# Changing a nanobody's interface with a bacterial virulence factor domain

The target is a bacterial virulence factor domain-containing protein, possibly just one domain of it. Its site spans helices, strands and a loop, mixing polar and acidic side chains with aromatic and aliphatic ones.

Target: MLYDRASCNHLNSRDTDLMAEYQILSWHEIPAQIRVKDDEGRVQFELSPRFQEKIDEEAMKRGLAGSDEYLEGWKWGKKVQREGSAKEVAEALRQELEAAFEQ

Starting nanobody: DVQLVESGGGSVQAGGSLRLSCAASGKTSSIKAVGWFRQAPGKEREGVAAGRVSGDFTYYADSVKGRFTVSLDNAENTVYLQMNSLKPEDTALYYCAAGESTYIATLVLDGDNYWGQGTQVTVSS

Predicted structure:
């Protein structure tokens, strides 16, 4: 619900019709990086350092740290379509994933 | 930009040791992870060892764990690979790589790294 077509202004009324495609790079269930693209460009970013710290801690608990088996846990997730520009979707995803970590 | 130059390759008999060096220059402050890759003739390039610049996480391929050690000299912007107990199957062109992500996996799994030109290691039986 981040968009309202009534809020489009007179400069470019088509901005709210953009679709972006994103994927999340995760180690098992723990997200780490996001990449988002639309017809005009791409955005890629890392989540805050606490996600890396959580992944490292879990890998060490499982005895996997620094091994080939550790690397096998890393996967790019399914491609997901989401309304918005790549930049708008990227910022929304960052906020959602960061908030989910704290709860 | 970042430039990486490898050195220290050569020929050695099985059981021997070599130490590779990788000197980094340019905008090295953006580099968060460094590593070593190798490519044997007719094979795909593979990750060998990698570490965060912070020194708190390292990766070794199972085939080299216990024999190879990656280390970093931040003051000299140089990455080392100490290779002990070398085997003929270690023969390859060795490349230094550097990335801007602290996630070691992106260095090993993604191809969007800074790369050196490579240094040859040949291990004879």
């Amino acid at each position: 619900m981040l968009y309202d077509r009534a809020s489009c202004n007179h400069l470019n009324s088509r901005d709210t019709d953009l679709m972006a495609e994103y994927q999340i790079l995760s180690w098992h269930e723990i997200p780490a990086q996001i990449r988002v693209k639309d017809d005009e460009g791409r955005v890629q970013f890392e989540l805050s350092p606490r996600f890396q710290e959580k992944i490292d801690e879990e890998a060490m608990k499982r005895g996997l740290a620094g091994s080939d088996e550790y690397l096998e846990g890393w996967k790019w997730g399914k491609k997901v379509q989401r309304e918005g520009s790549a930049k708008e979707v990227a910022e929304a995803l960052r906020q959602e994933l960061e908030a989910a970590f704290e709860q | 930009d970042v430039q990486l130059v490898e050195s220290g390759g050569g020929s050695v008999q099985a059981g021997g040791s070599l130490r590779l060096s990788c000197a980094a220059s340019g905008k090295t402050s953006s580099i968060k992870a460094v590593g070593w890759f190798r490519q044997a003739p007719g094979k795909e390039r593979e990750g060998v060892a990698a570490g965060r610049v912070s020194g708190d996480f390292t990766y070794y391929a199972d085939s080299v764990k216990g024999r190879f050690t990656v280390s970093l000299d931040n003051a000299e912007n140089t990455v080392y690979l100490q290779m002990n107990s070398l085997k003929p199957e270690d023969t390859a062109l060795y490349y230094c790589a550097a990335g801007e992500s602290t996630y070691i996996a992106t260095l090993v799994l993604d191809g969007d790294n800074y790369w050196g030109q490579g240094t040859q290691v040949t291990v004879s039986s």

None of these binders has been made or tested; structures and binding effects alike are predictions. Numbering runs sequentially along each chain, not by an antibody scheme. Every change is to the nanobody, and each mutant is compared with the baseline, the best design so far.

## CDR2 and CDR3 around target Gln52

Arg52 in CDR2 hydrogen-bonds to and packs against target Gln52 and forms a salt bridge with target Asp56; Asp110 in CDR3 grazes target Trp76. Is changing arginine 52 to leucine and aspartate 110 to glutamate predicted to weaken binding? Yes, greatly, and no reliable bound structure emerges. Leucine cannot supply arginine's polar bonds, a plausible cause, though the two changes are not separated.

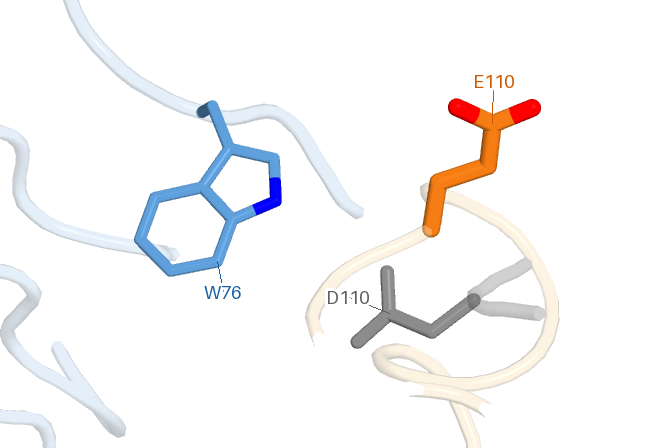
Aspartate 110 to glutamate near target Trp76, with the old side chain gray, the new one orange and target residues blue. The close-ups each come from a single predicted structure, whose polar contacts are dashed; the text goes by what most predictions agree on, which may be fewer bonds.

In CDR3, Ser101 hydrogen-bonds to target Gln33 and Glu46, and Thr102 to target Gln52. What is the likely effect of serine 101 to arginine with threonine 102 to glutamate? Likely a large loss in binding, with no dependable placement on the target. Long, charged side chains may not fit where the short hydroxyl-bearing ones sit.

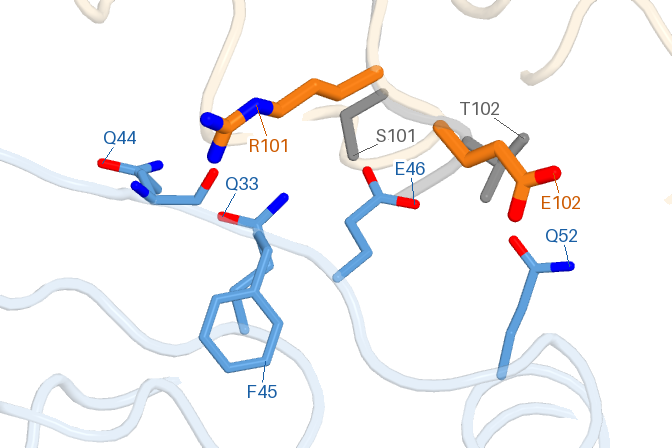
Serine 101 to arginine and threonine 102 to glutamate, laid onto the baseline's pose, near target Gln33, Glu46 and Gln52.

Does replacing the same hydrogen-bonding pair, serine 101 to asparagine and threonine 102 to methionine, impair predicted binding? Yes, severely, and the model cannot settle on a complex. Both replacements are neutral, so added bulk or lost hydroxyls may be enough.

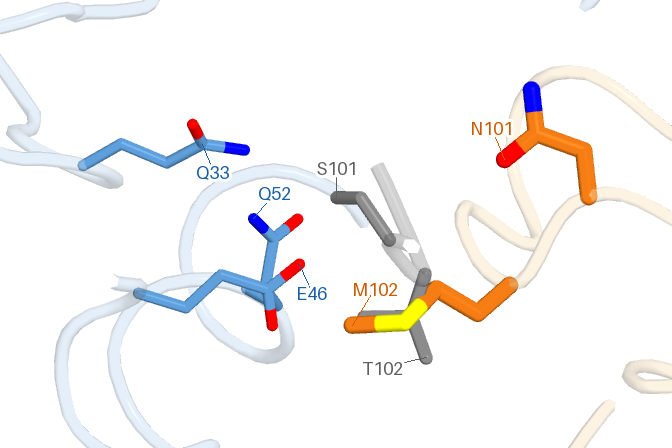
Serine 101 to asparagine and threonine 102 to methionine near target Gln33, Glu46 and Gln52.

Next to Thr102, Tyr103 packs against target Ala32, Glu46, Gln52 and Trp74 and hydrogen-bonds to the Gln52 backbone. Is threonine 102 to asparagine with tyrosine 103 to glutamine enhancing, neutral or detrimental for computed affinity? Detrimental. Asn102 only brushes Glu46, while Gln103 bonds to Gln33 and the Ala32 backbone. Both let go of target Gln52, as does the nanobody's Arg52, which probably outweighs the new bonds.

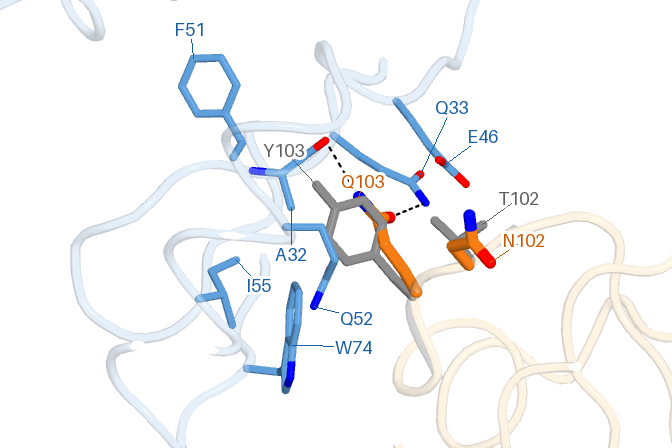
Threonine 102 to asparagine and tyrosine 103 to glutamine near target Gln33, Glu46, Gln52 and Trp74.

## The target's loop and nearby aromatic residues

Phe57 in CDR2 lies against target Asp56, Ala65, Gly66 and Tyr70. Does phenylalanine 57 to lysine make the nanobody stickier in the model? No, far less sticky, with no trustworthy bound arrangement. Despite the nearby acid, this surface seems to need a flat ring more than a positive charge.

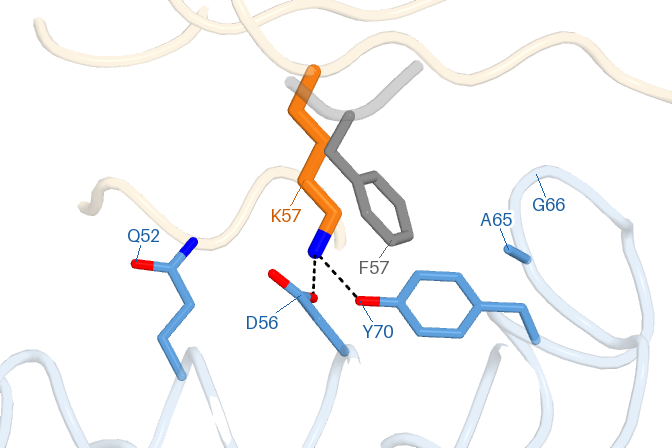
Phenylalanine 57 to lysine near target Asp56, Ala65, Gly66 and Tyr70.

Leu109 in CDR3 just reaches target Trp74. Is the leucine 109 to phenylalanine mutant expected to bind worse? Yes, worse. The ring packs on Trp74, but the nanobody's Tyr59 stops packing on target Asp68, and its Tyr60 loses a backbone hydrogen bond to target Gly66. The extra bulk may shift the nanobody away from that loop.

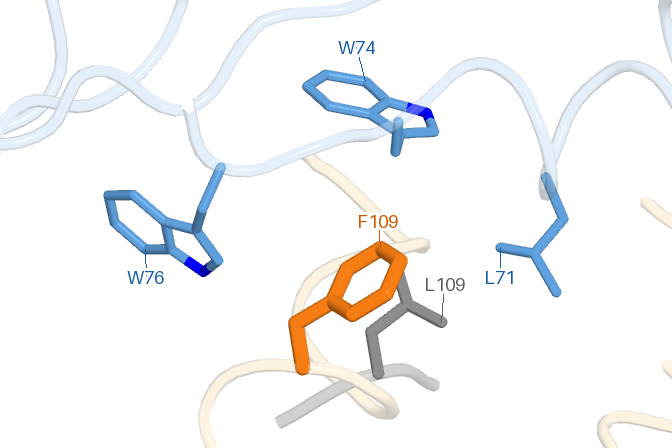
Leucine 109 to phenylalanine near target Leu71, Trp74 and Trp76.

Tyr59 in CDR2 covers target Gly66, Ser67, Asp68 and Leu71 and hydrogen-bonds to Asp68; Tyr103 spans target Ala32, Glu46, Gln52 and Trp74. What is the likely effect of tyrosine 59 to arginine with tyrosine 103 to serine? Likely a large loss in binding, and no convincing complex forms. Two broad packing surfaces disappear together, so neither change can be blamed alone.

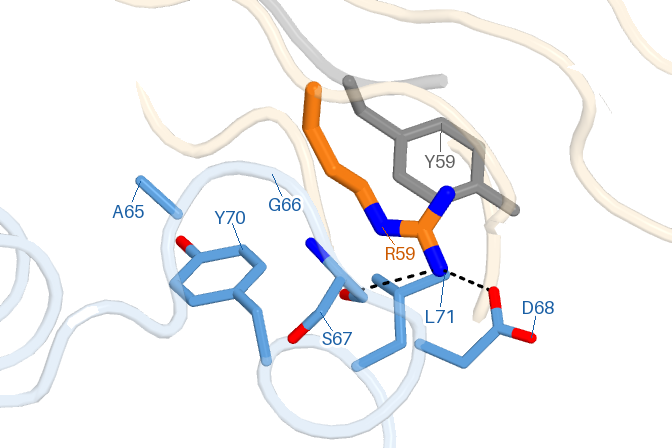
Tyrosine 59 to arginine near target Gly66, Ser67, Asp68 and Leu71.

Ala105 in CDR3 rests on target Trp74. Does alanine 105 to aspartate impair predicted binding? Yes, badly, leaving the docking uncertain. Pressing a carboxylate against a hydrophobic ring probably strips away its water without offering a partner.

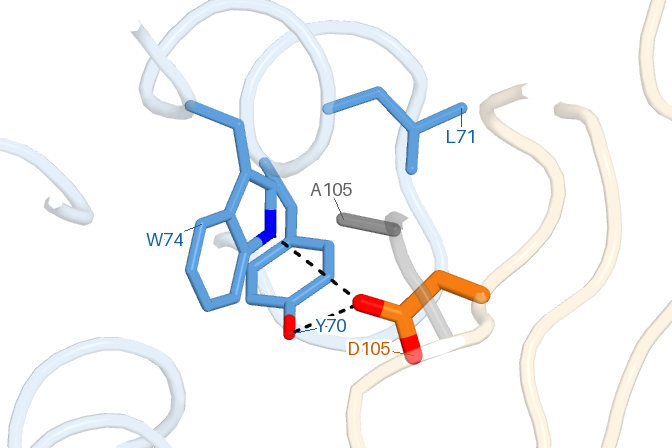
Alanine 105 to aspartate near target Tyr70, Leu71 and Trp74.

## Position 33 in CDR1

The nanobody's Ala33 makes no steady contact with the target. Is alanine 33 to serine enhancing, neutral or detrimental for computed affinity? Enhancing, and this mutant becomes the baseline. Serine has no steady target contact either, so the contacts do not explain the gain.

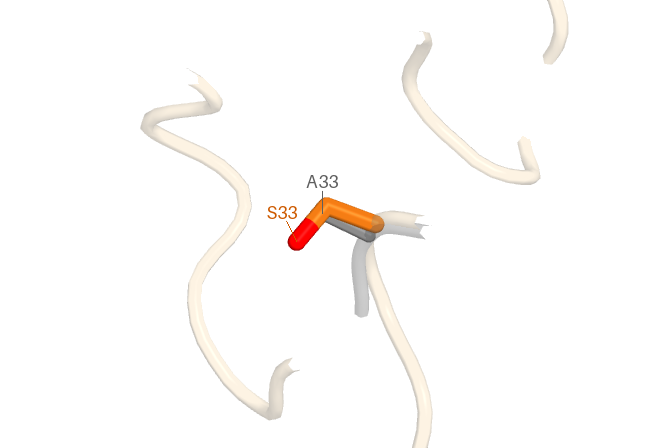
Alanine 33 to serine, with no target residue close enough to draw.

Ser33, then, sits off the interface. Does serine 33 to threonine make the nanobody stickier in the model? No, about equally sticky, so serine stays. Threonine also remains clear of the target. Elsewhere, Thr102 gains hydrogen bonds to target Glu46 while the nanobody's Asp56 approaches the target's Asp56, and attraction and repulsion may cancel.

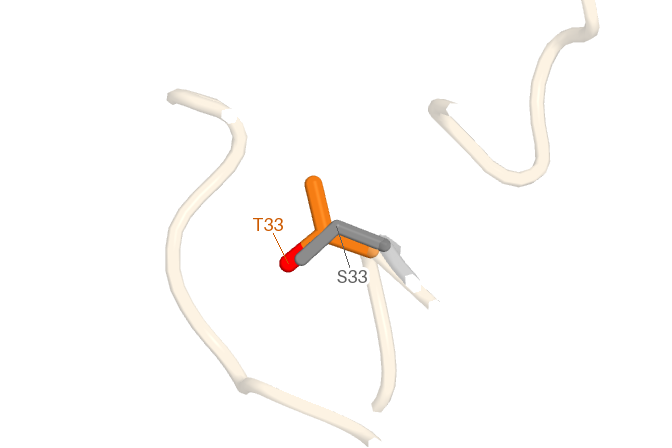
Serine 33 to threonine, with no target residue close enough to draw.

## CDR3 along the target's strands and Leu71

In this baseline, Ser101 hydrogen-bonds to target Glu46. Is the serine 101 to lysine mutant expected to bind worse? Yes, far worse, with no credible bound structure. A salt bridge looks possible on paper, but lysine is probably too long for the space.

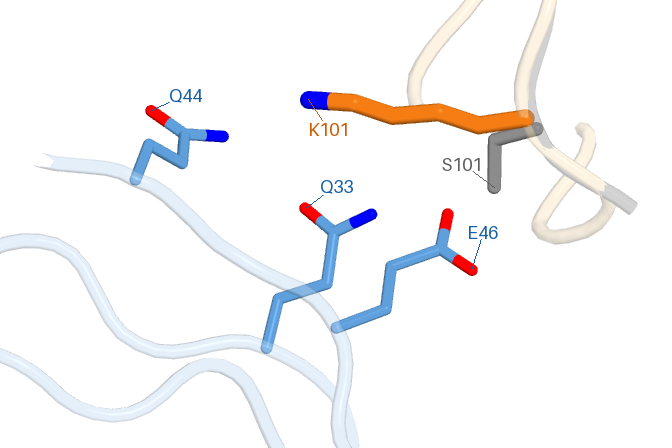
Serine 101 to lysine, laid onto the baseline's pose, near target Gln33, Gln44 and Glu46.

Val108 now only skims target Leu71. What is the likely effect of valine 108 to phenylalanine? Likely a gain in binding, and this mutant, retaining Ser33, becomes the baseline. Phe108 packs against Leu71, and the nanobody's Asp110 gains a salt bridge with target Arg35. The larger hydrophobic side chain probably fills a gap that valine leaves.

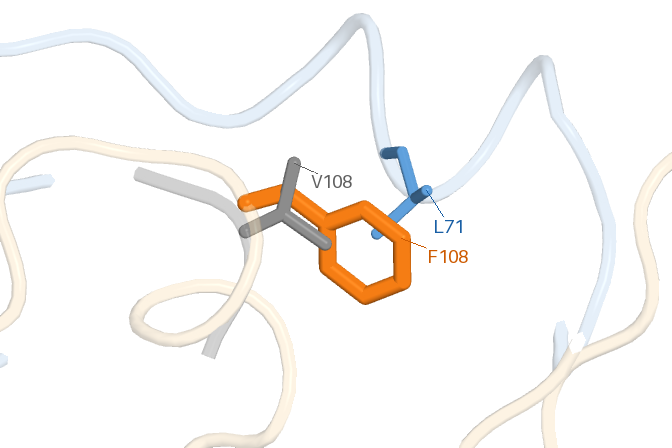
Valine 108 to phenylalanine beside target Leu71.

Thr106 lightly touches target Leu25 and Gln33. Does threonine 106 to asparagine impair predicted binding? No, binding stays about the same, and the baseline keeps threonine. Asn106 hydrogen-bonds to Gln33 as Ser101 loses its own bond to that residue, apparently an even trade. The backbone of Tyr103 also gains a bond to target Gln52.

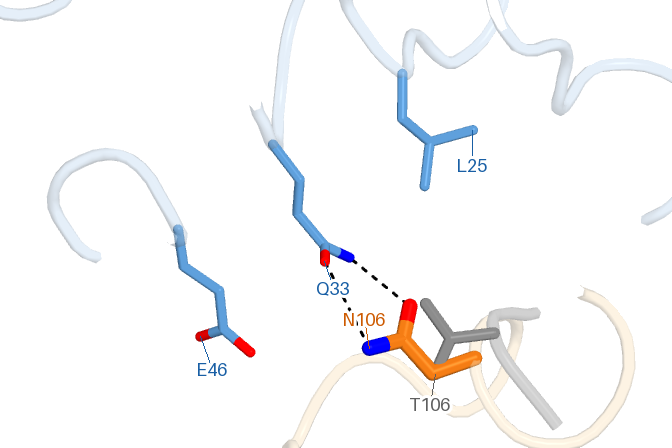
Threonine 106 to asparagine near target Leu25, Gln33 and Glu46.

Thr58 in CDR2 grazes target Gly66, and Ser101 in this baseline bonds to both target Gln33 and Glu46. Is threonine 58 to serine with serine 101 to isoleucine enhancing, neutral or detrimental for computed affinity? Strongly detrimental. Ser58 keeps its light contact, while Ile101 packs against both polar partners without bonding to them. That makes isoleucine the likelier cause, though it is not tried alone.

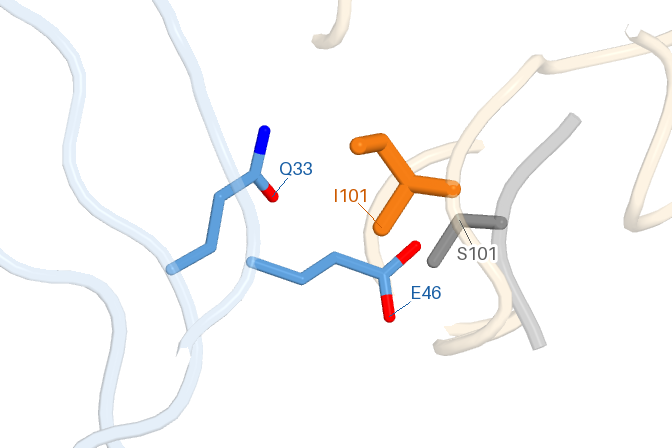
Serine 101 to isoleucine beside target Gln33 and Glu46.

Does threonine 106 to glycine, removing the side chain that brushes target Leu25 and Gln33, make the nanobody stickier in the model? No, less sticky. Gly106 has no steady target contact, although the nanobody's Leu109 now packs on target Trp74. Glycine may also leave CDR3 too flexible.

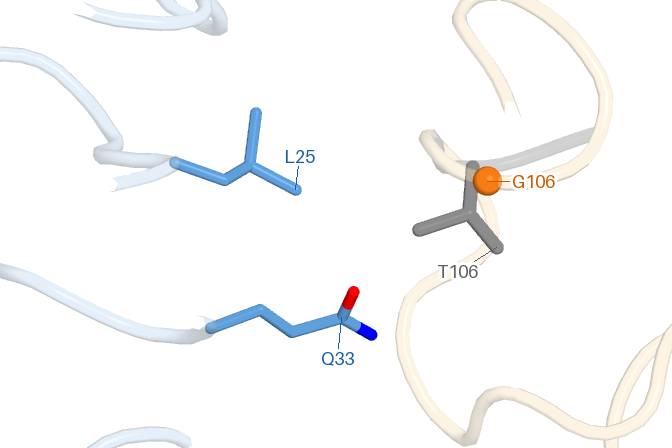
Threonine 106 to glycine near target Leu25 and Gln33.

With Ser101 bridging target Gln33 and Glu46, is the single serine 101 to asparagine mutant expected to bind worse? Yes, worse. Asn101 keeps the bond to Gln33 but loses Glu46, and new packing by Thr102 on Glu46 and Leu109 on target Trp76 does not compensate. Even a modestly larger polar group seems to fit poorly.

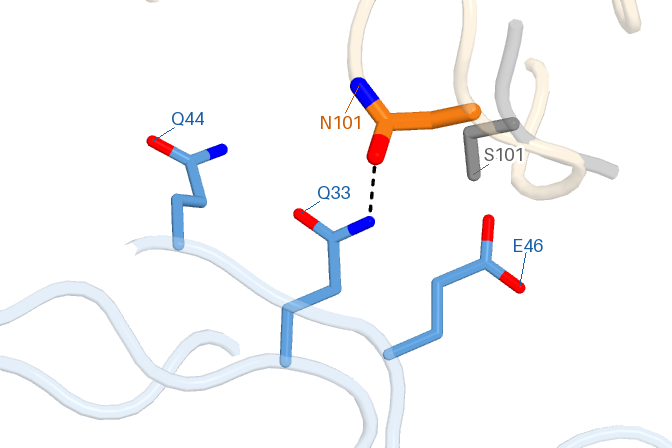
Serine 101 to asparagine near target Gln33, Gln44 and Glu46.

Tyr103 still packs on target Ala32, Glu46, Gln52 and Trp74 and bonds to the Gln52 backbone. What is the likely effect of tyrosine 103 to methionine? Likely a large loss in binding. Met103 packs on Ala32, Gln33, Glu46 and Trp74 but misses Gln52. Ser101 also loses its bond to Gln33, and Thr102 its bond to Gln52, suggesting that tyrosine holds its neighbors in place.

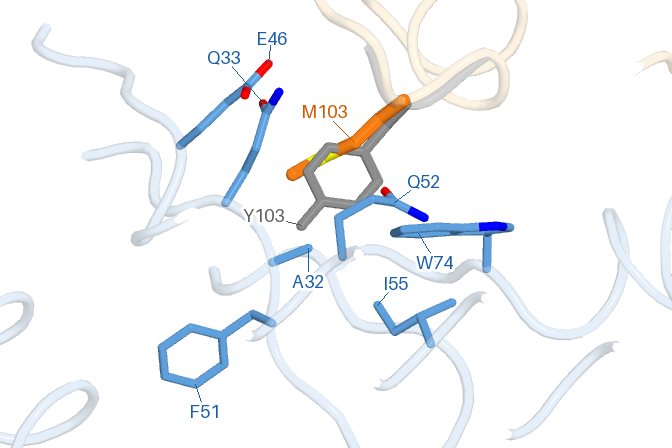
Tyrosine 103 to methionine near target Ala32, Glu46, Gln52 and Trp74.

Ala105 rests on target Trp74, and Thr106 skims target Leu25 and Gln33. Does alanine 105 to valine with threonine 106 to asparagine impair predicted binding? No, it improves binding, and both changes enter the baseline. Val105 packs on Trp74, and Asn106 takes over Ser101's bond to Gln33. Phe57 gains packing on target Gly66 and Tyr103 a backbone bond to target Gln52, while Asp110 loses its salt bridge. Since asparagine alone makes little difference, valine's larger hydrophobic surface probably supplies the gain, by itself or in combination.

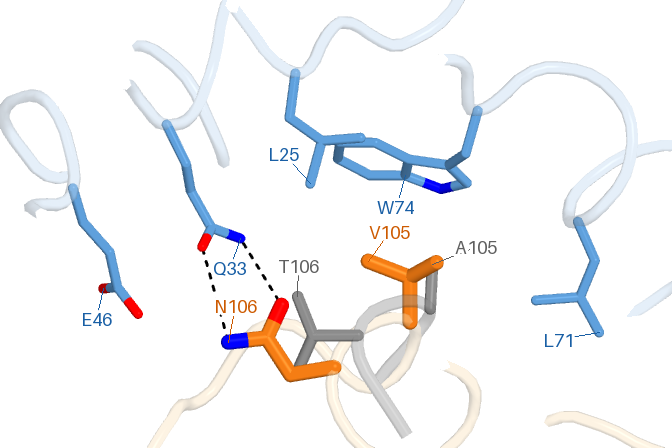
Alanine 105 to valine and threonine 106 to asparagine near target Leu25, Gln33 and Trp74.

## The whole interface

The best design carries Ser33, Val105, Asn106 and Phe108. It is predicted to bind far better than the starting nanobody, with a confidently modelled interface.

Final nanobody: DVQLVESGGGSVQAGGSLRLSCAASGKTSSIKSVGWFRQAPGKEREGVAAGRVSGDFTYYADSVKGRFTVSLDNAENTVYLQMNSLKPEDTALYYCAAGESTYIVNLFLDGDNYWGQGTQVTVSS

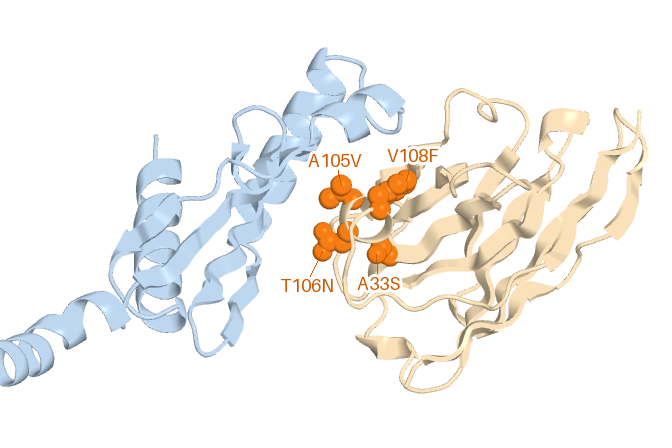
The final complex, with the target pale blue, the nanobody pale orange and side chains that differ from the start as orange spheres.

The predictions favor a small hydroxyl at nanobody position 101 for target Glu46, tyrosine at 103 between target Gln52 and Trp74, and an aromatic ring at 57 against the target's loop. Arg52, Tyr59 and Thr102 also appear worth keeping for their bonds to target Asp56, Asp68 and Gln52, though each is changed only alongside another residue.

Fuller hydrophobic contact is favored at 108, with phenylalanine against target Leu71, and probably at 105, with valine against target Trp74. Position 106 accepts threonine or asparagine beside target Gln33. Away from the interface, serine or threonine at 33 is preferred to alanine.

The predictions argue against larger residues at 101, losing the ring at 103, lysine at 57, aspartate at 105, glycine at 106 and phenylalanine at 109. A nearby target acid is not reason enough to add a positive charge, and a new contact can cost established ones elsewhere.